# Shaping a minibinder for a SlyX homolog

The target is a SlyX homolog from Gammaproteobacteria. Its binding site is a long helical face with a stripe of hydrophobic side chains flanked by polar and charged ones.

Target sequence: MANAEITLSANNPNTNYVQQLEERVDALESRNVFQDDVIDQLSEELAAHQHEIAELKQQIQLVANRLKDTGSSSGDTDDVEPPPPHY

Starting binder, 68 residues in two helices: SSSSGDKAILERLLRKLKRTAVKTEEKIDEAEHHSGSPPGRAKIKKLKRQKEELEKLIELTEALLEKN

Co-folded model of the target and the binder:
Amino acid sequence: MANAEITLSANNPNTNYVQQLEERVDALESRNVFQDDVIDQLSEELAAHQHEIAELKQQIQLVANRLKDTGSSSGDTDDVEPPPPHY
Amino acid sequence: SSSSGDKAILERLLRKLKRTAVKTEEKIDEAEHHSGSPPGRAKIKKLKRQKEELEKLIELTEALLEKN
Repeated sequence: MANAEITLSANNPNTNYVQQLEERVDALESRNVFQDDVIDQLSEELAAHQHEIAELKQQIQLVANRLKDTGSSSGDTDDVEPPPPHY
Repeated sequence: SSSSGDKAILERLLRKLKRTAVKTEEKIDEAEHHSGSPPGRAKIKKLKRQKEELEKLIELTEALLEKN
């Protein structure tokens, strides 16, 4: 039973073609799994970095507001226009 | 001028921003070696935008330290 099944797979030209296709599909699926893992890892890093950036930005803003409140002796008329975005 | 506590807080935040920027750059380099797929490249591009935001926050923090 098992020998006949293996023999049919190995010796039939249509079975050899199907086996080659199956091997290519397996290789592509393995590459897809690896790439999915890379993408998932990148997605986790993106989320962690965005959270960290938001926390740091908030802390910087709190300190900046505190400095503005304590150092506003000459800047109470500061209608300071934000500069245009330029880098 | 501002309190020494605020300056110390800004210096601590600047160090953390710089560490995070270095980690982000290392992840970008690592990902560029491992992912060539279009979804992976899109994630790398988002990491590069996060690095750019960190660089802007570094510049802001350095300016605050210079003024105080």

Every structure and outcome here is predicted, and none comes from measurement. All mutations are in the binder. Each mutant is built from and compared with the parent, the best design so far, and replaces it only by ranking higher.

## 1. D6Q, L13H

Q: What do D6Q and L13H do in the first helix?

A: The mutant ranks lower. Binder Gln6 keeps the aspartate's packing but loses its salt bridge to target Arg66. Binder His13 gains a hydrogen bond to target Gln59, yet puts a polar ring against target Leu56 and Ile60. Either change could be costly.

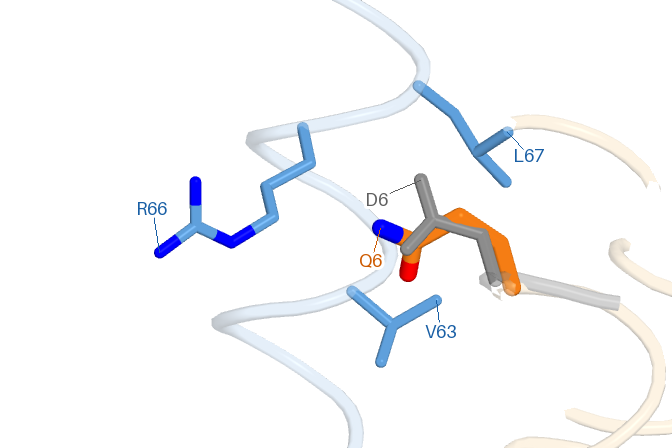
D6Q is shown with the old side chain gray, the new one orange, and target Val63, Arg66 and Leu67 blue. Throughout, dashed lines are the polar contacts of just the one model drawn; the text goes by what most predictions agree on, which may be fewer bonds.

## 2. A21L, K43L

Q: How do two new leucines, A21L and K43L, fare?

A: They rank higher, and both enter the parent. In the second helix, binder Leu43 gives up lysine's hydrogen bond to target Ser43 but still meets target Ile39, Leu42 and Leu46, a greasy patch that probably prefers an uncharged partner. Binder position 21 makes no lasting contact either way, while binder Lys27 gains a salt bridge to target Glu45.

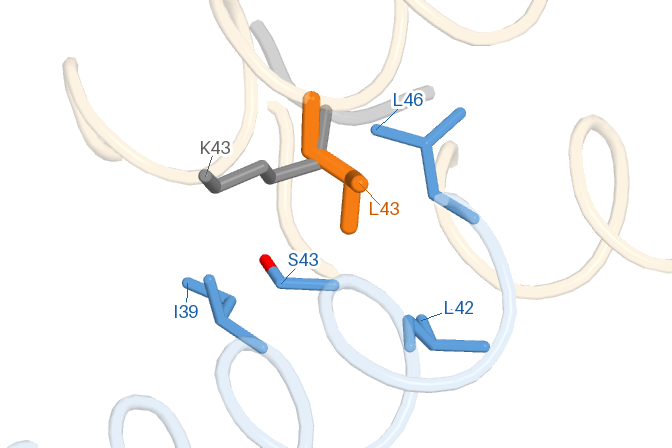
K43L sits among target Ile39, Leu42, Ser43 and Leu46.

## 3. R12K, L17Y, P39Y, E53D

Q: What follows from R12K, L17Y, P39Y and E53D?

A: This mutant ranks far lower and cannot be placed reliably on the target. In the parent, binder Leu17 touches target Leu56 and Ile60, binder Pro39 meets target Ile39, and binder Glu53 pairs with target Lys57. Tyrosines might crowd their sites, and aspartate might fall short.

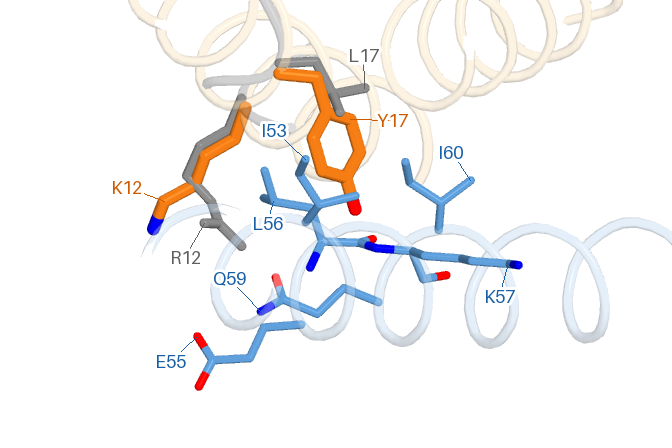
L17Y and R12K are overlaid on the parent's pose near target Ile53, Leu56, Gln59 and Ile60.

## 4. S3R, K23D

Q: Do the charge changes S3R and K23D matter?

A: Yes, the pair ranks higher and is carried forward. Binder Arg3 only grazes target Leu67 and Thr70, and binder position 23 skims target His49 before and after. Such faint contacts do not explain the gain.

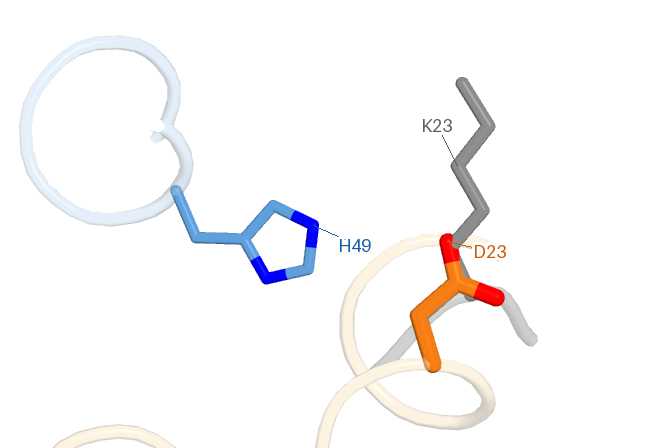
K23D lies beside target His49.

## 5. E53T, L54K

Q: How does the second helix take E53T and L54K?

A: The design ranks lower. Binder Thr53 nearly loses the glutamate's contact with target Ile53. Binder Lys54 adds a hydrogen bond to target His49, but lysine may suit target Ile53 less well than leucine does.

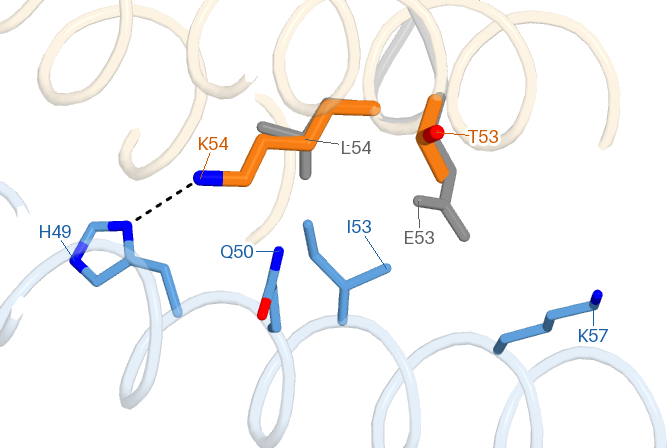
L54K and E53T face target His49, Gln50, Ile53 and Lys57.

## 6. R12S, D23S

Q: What about two serines, R12S and D23S?

A: The rank is about the same. Binder Ser12 drops a faint contact with target Gln59, and binder Ser23 gains a hydrogen bond to target His49. An extra hydrogen bond need not improve a design.

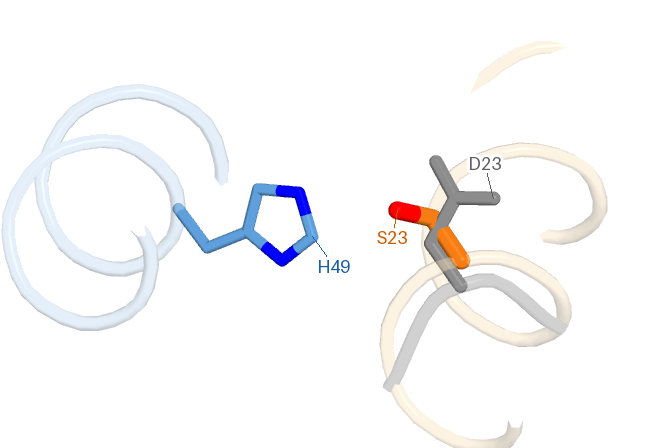
D23S appears with target His49.

## 7. A31I, H34F

Q: Where do the more hydrophobic A31I and H34F land?

A: They rank roughly level with the parent. Binder Ile31 covers target Ile39 and Leu42, where alanine only brushes the latter. Binder Phe34 keeps target Gln35 and Val38 but loses target Ile39.

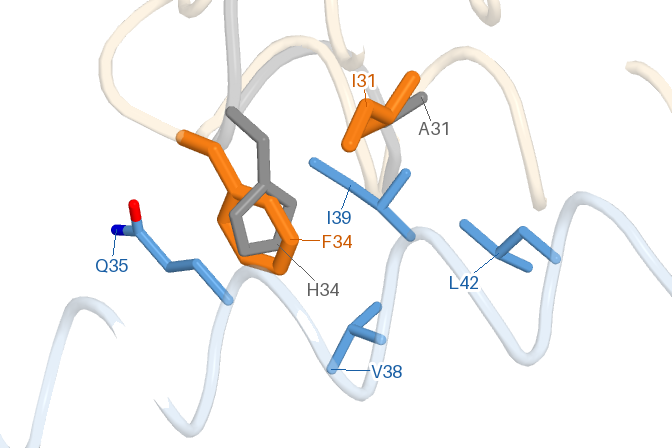
H34F and A31I face target Gln35, Val38, Ile39 and Leu42.

## 8. L10F, L57V

Q: What happens when L10F enlarges one leucine and L57V shortens another?

A: The result ranks far lower. Binder Phe10 reaches beyond target Val63 to target Ile60 and Leu67, and binder Val57 stays on target Lys57. However, the second helix loses contacts with target Ile53, Ile60 and Ala64, suggesting that the new shapes unseat it.

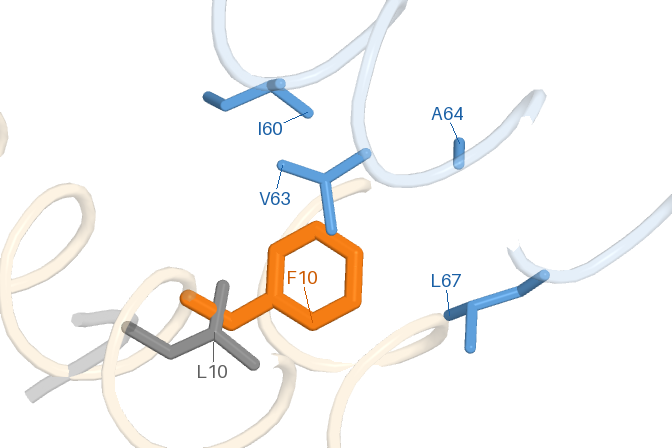
L10F is drawn with target Ile60, Val63, Ala64 and Leu67.

## 9. L13I, S37A

Q: Do L13I and the loop mutation S37A shift the rank?

A: It hardly moves. Binder Ile13 keeps target Gln59 and Ile60 and adds target Leu56, so either aliphatic shape seems to fit. Binder Ala37 loses a marginal contact with target Ile39.

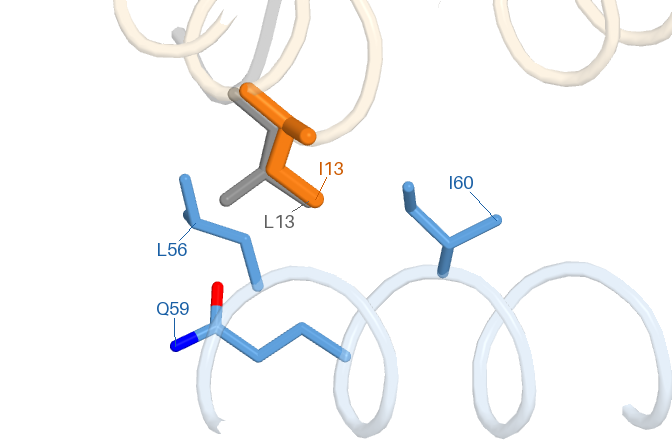
L13I sits by target Leu56, Gln59 and Ile60.

## 10. K27M, L43G, L54F, L60K

Q: How do K27M, L43G, L54F and L60K fare together?

A: They rank lower. Binder Met27 cannot keep the salt bridge to target Glu45, and binder Gly43 has no side chain to cover target Ile39 and Leu42. New contacts from binder Phe54 to target His49 and binder Lys60 to target Gln61 apparently fail to compensate.

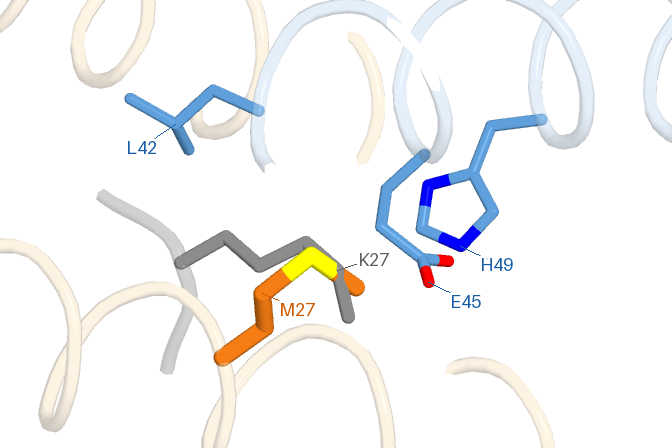
K27M appears with target Leu42, Glu45 and His49.

## 11. R3H, L10A

Q: What comes of R3H and L10A?

A: The rank is essentially unchanged. Binder His3 settles against target Leu67 and Thr70, while the small binder Ala10 nearly loses target Val63. These effects may be minor or may cancel.

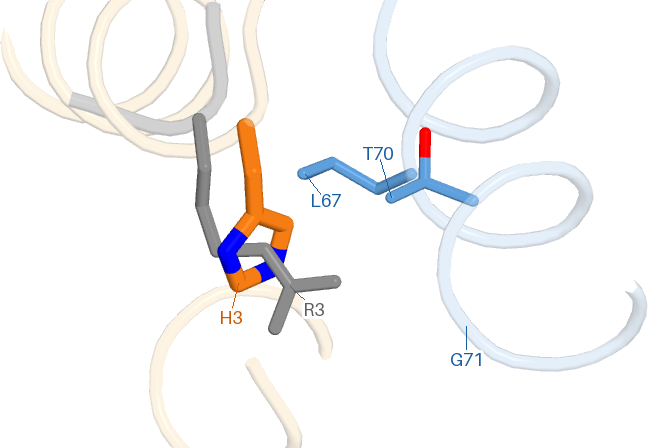
R3H lies near target Leu67, Thr70 and Gly71.

## 12. L17F, E30K, L57F, L64N

Q: What is the effect of L17F, E30K, L57F and L64N?

A: The mutant ranks far lower, with no dependable model of the complex. The three replaced leucines rest on target Leu56, Lys57 and Ala64 in the parent. The rings may be too bulky, but no single mutation can be blamed.

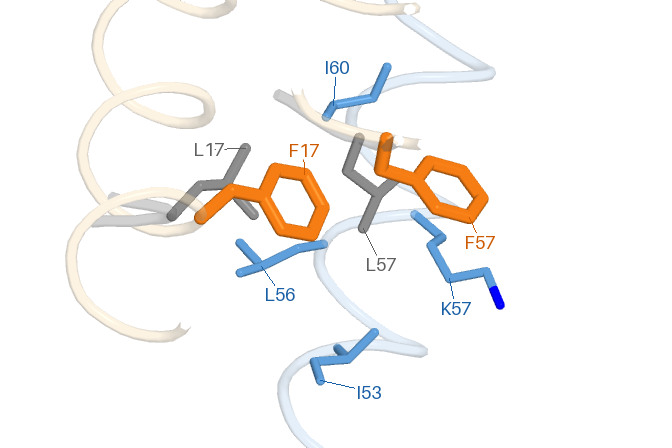
L17F and L57F are drawn with target Ile53, Leu56, Lys57 and Ile60.

## 13. D23N, L57R

Q: Where do D23N and L57R rank?

A: Far lower, and the binder's placement becomes uncertain. In the parent, binder Asp23 scarcely reaches target His49, whereas binder Leu57 lies against target Lys57. Arginine there could bring two positive charges together.

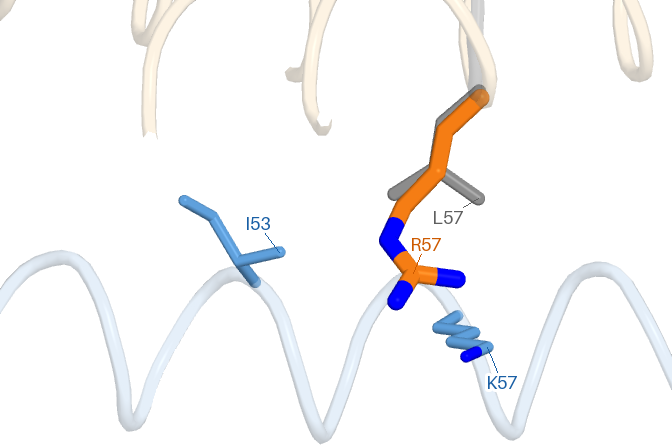
L57R is overlaid on the parent's pose beside target Ile53 and Lys57.

## 14. R3D, N68F

Q: How do the binder's ends respond to R3D and N68F?

A: The design ranks about level. Binder Asp3 loses arginine's glancing contacts, and binder Phe68 rests on target Leu67 as asparagine does. Both ends seem permissive.

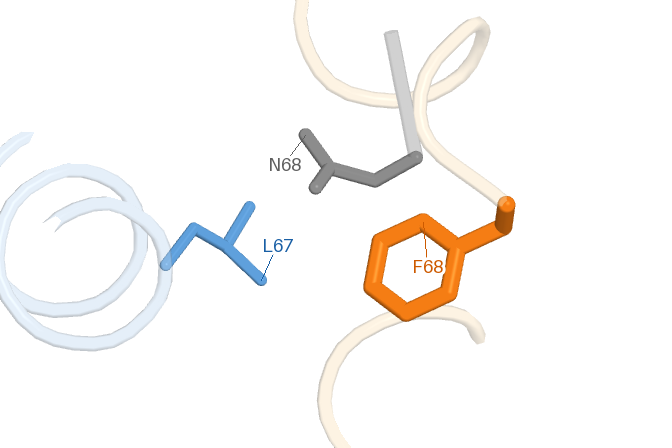
N68F sits beside target Leu67.

## 15. I9R, D23L

Q: What do I9R and D23L do at the interface's edge?

A: They rank far lower. Faint contacts become firmer, with binder Arg9 on target Val63 and binder Leu23 on target His49, so packing does not explain the drop. Repulsion between the new arginine and target Arg66 is one possibility.

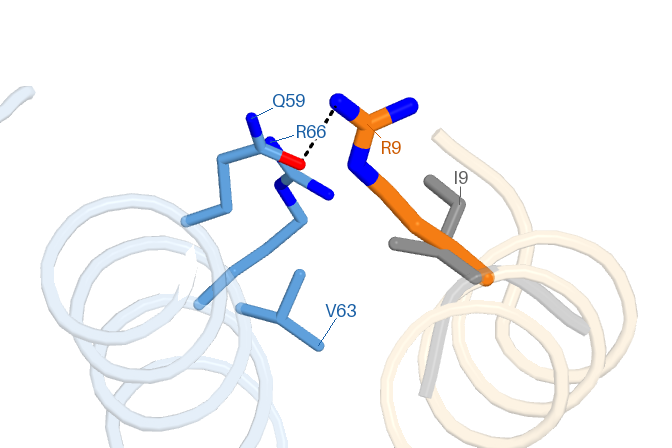
I9R appears with target Gln59, Val63 and Arg66.

## 16. D6N, L10M, Q50H, L54P

Q: How does a mutant with D6N, L10M, Q50H and L54P compare?

A: It ranks lower. Binder Met10 adds target Ala64, and binder His50 hydrogen-bonds to target His49. Against that, binder Asn6 loses the salt bridge to target Arg66, and binder Pro54, though still on target Ile53, may strain its own helix.

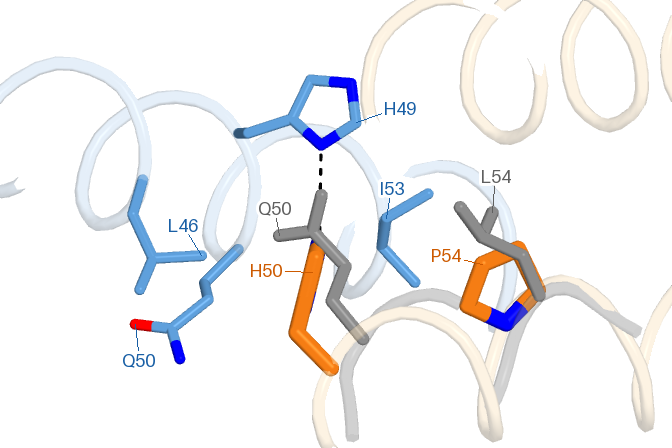
Q50H and L54P face target Leu46, His49, Gln50 and Ile53, with the parent overlaid on the new pose.

## 17. G40A, L64Q

Q: Do G40A and L64Q make a difference?

A: The rank stays much the same. The methyl of binder Ala40 firms up contact with target Ile39. Binder Gln64 still meets target Ala64, suggesting that this spot tolerates a polar residue.

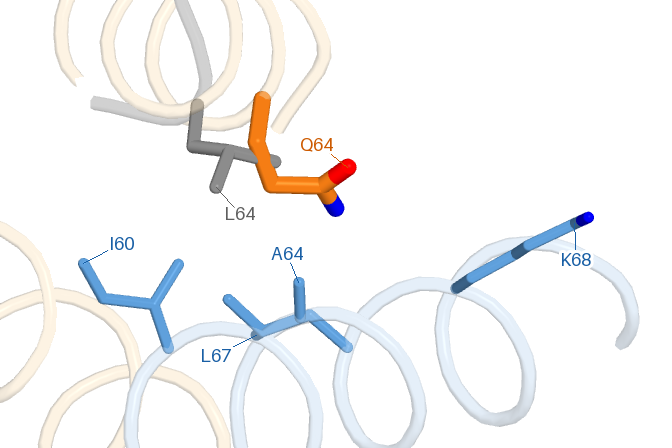
L64Q lies near target Ile60, Ala64, Leu67 and Lys68.

## 18. L13I, K27N, D29A, H34Y

Q: What results from L13I, K27N, D29A and H34Y?

A: This combination ranks higher and becomes the parent. Binder Ile13 again adds target Leu56, and binder Asn27 replaces the salt bridge to target Glu45 with a hydrogen bond. Binder Tyr34 lays a larger ring on the same target Gln35, Val38 and Ile39, while binder position 29 stays off the interface. L13I brings no gain in mutant 9, hinting that the others contribute, but none is tested alone.

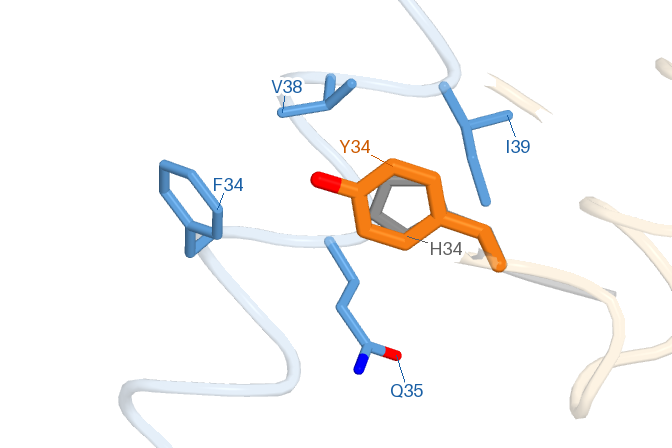
H34Y faces target Phe34, Gln35, Val38 and Ile39.

## What the target wants

Mutant 18 is the best design, ranking far higher than the start with a confidently predicted interface. It carries S3R, L13I, A21L, K23D, K27N, D29A, H34Y and K43L.

Final sequence: SSRSGDKAILERILRKLKRTLVDTEENIAEAEHYSGSPPGRALIKKLKRQKEELEKLIELTEALLEKN

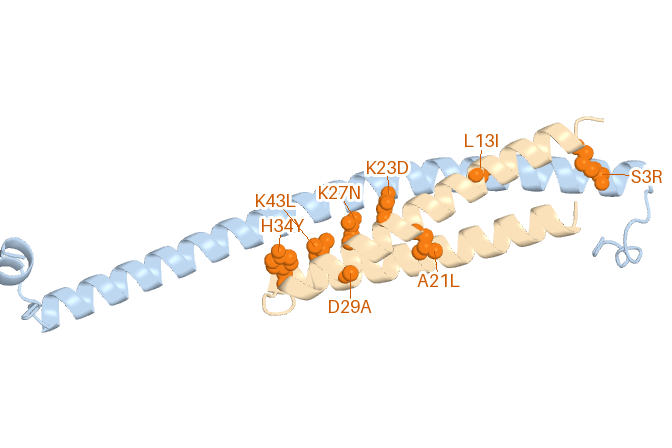
The final complex has the target pale blue, the binder pale orange, and side chains changed from the start as orange spheres.

Because the mutations come in groups, preferences at single positions are inferred. The predictions favor aliphatic side chains along the hydrophobic stripe: binder Leu43 on target Ile39 and Leu42, binder Leu54 on target Ile53, binder Leu17 on target Leu56, and binder Leu57 on target Lys57 and Ile60. Binder position 13 suits leucine or isoleucine.

Along the flanks, they favor binder Asp6 paired with target Arg66, a polar partner for target Glu45 at binder position 27, and a ring such as tyrosine at binder position 34. The binder's ends allow more freedom.

The binder changes they disfavor are aromatic bulk at 10 or 17, replacing the leucine at 54 or 57, glycine at 43, arginine at 9, and removing the negative charge at 6.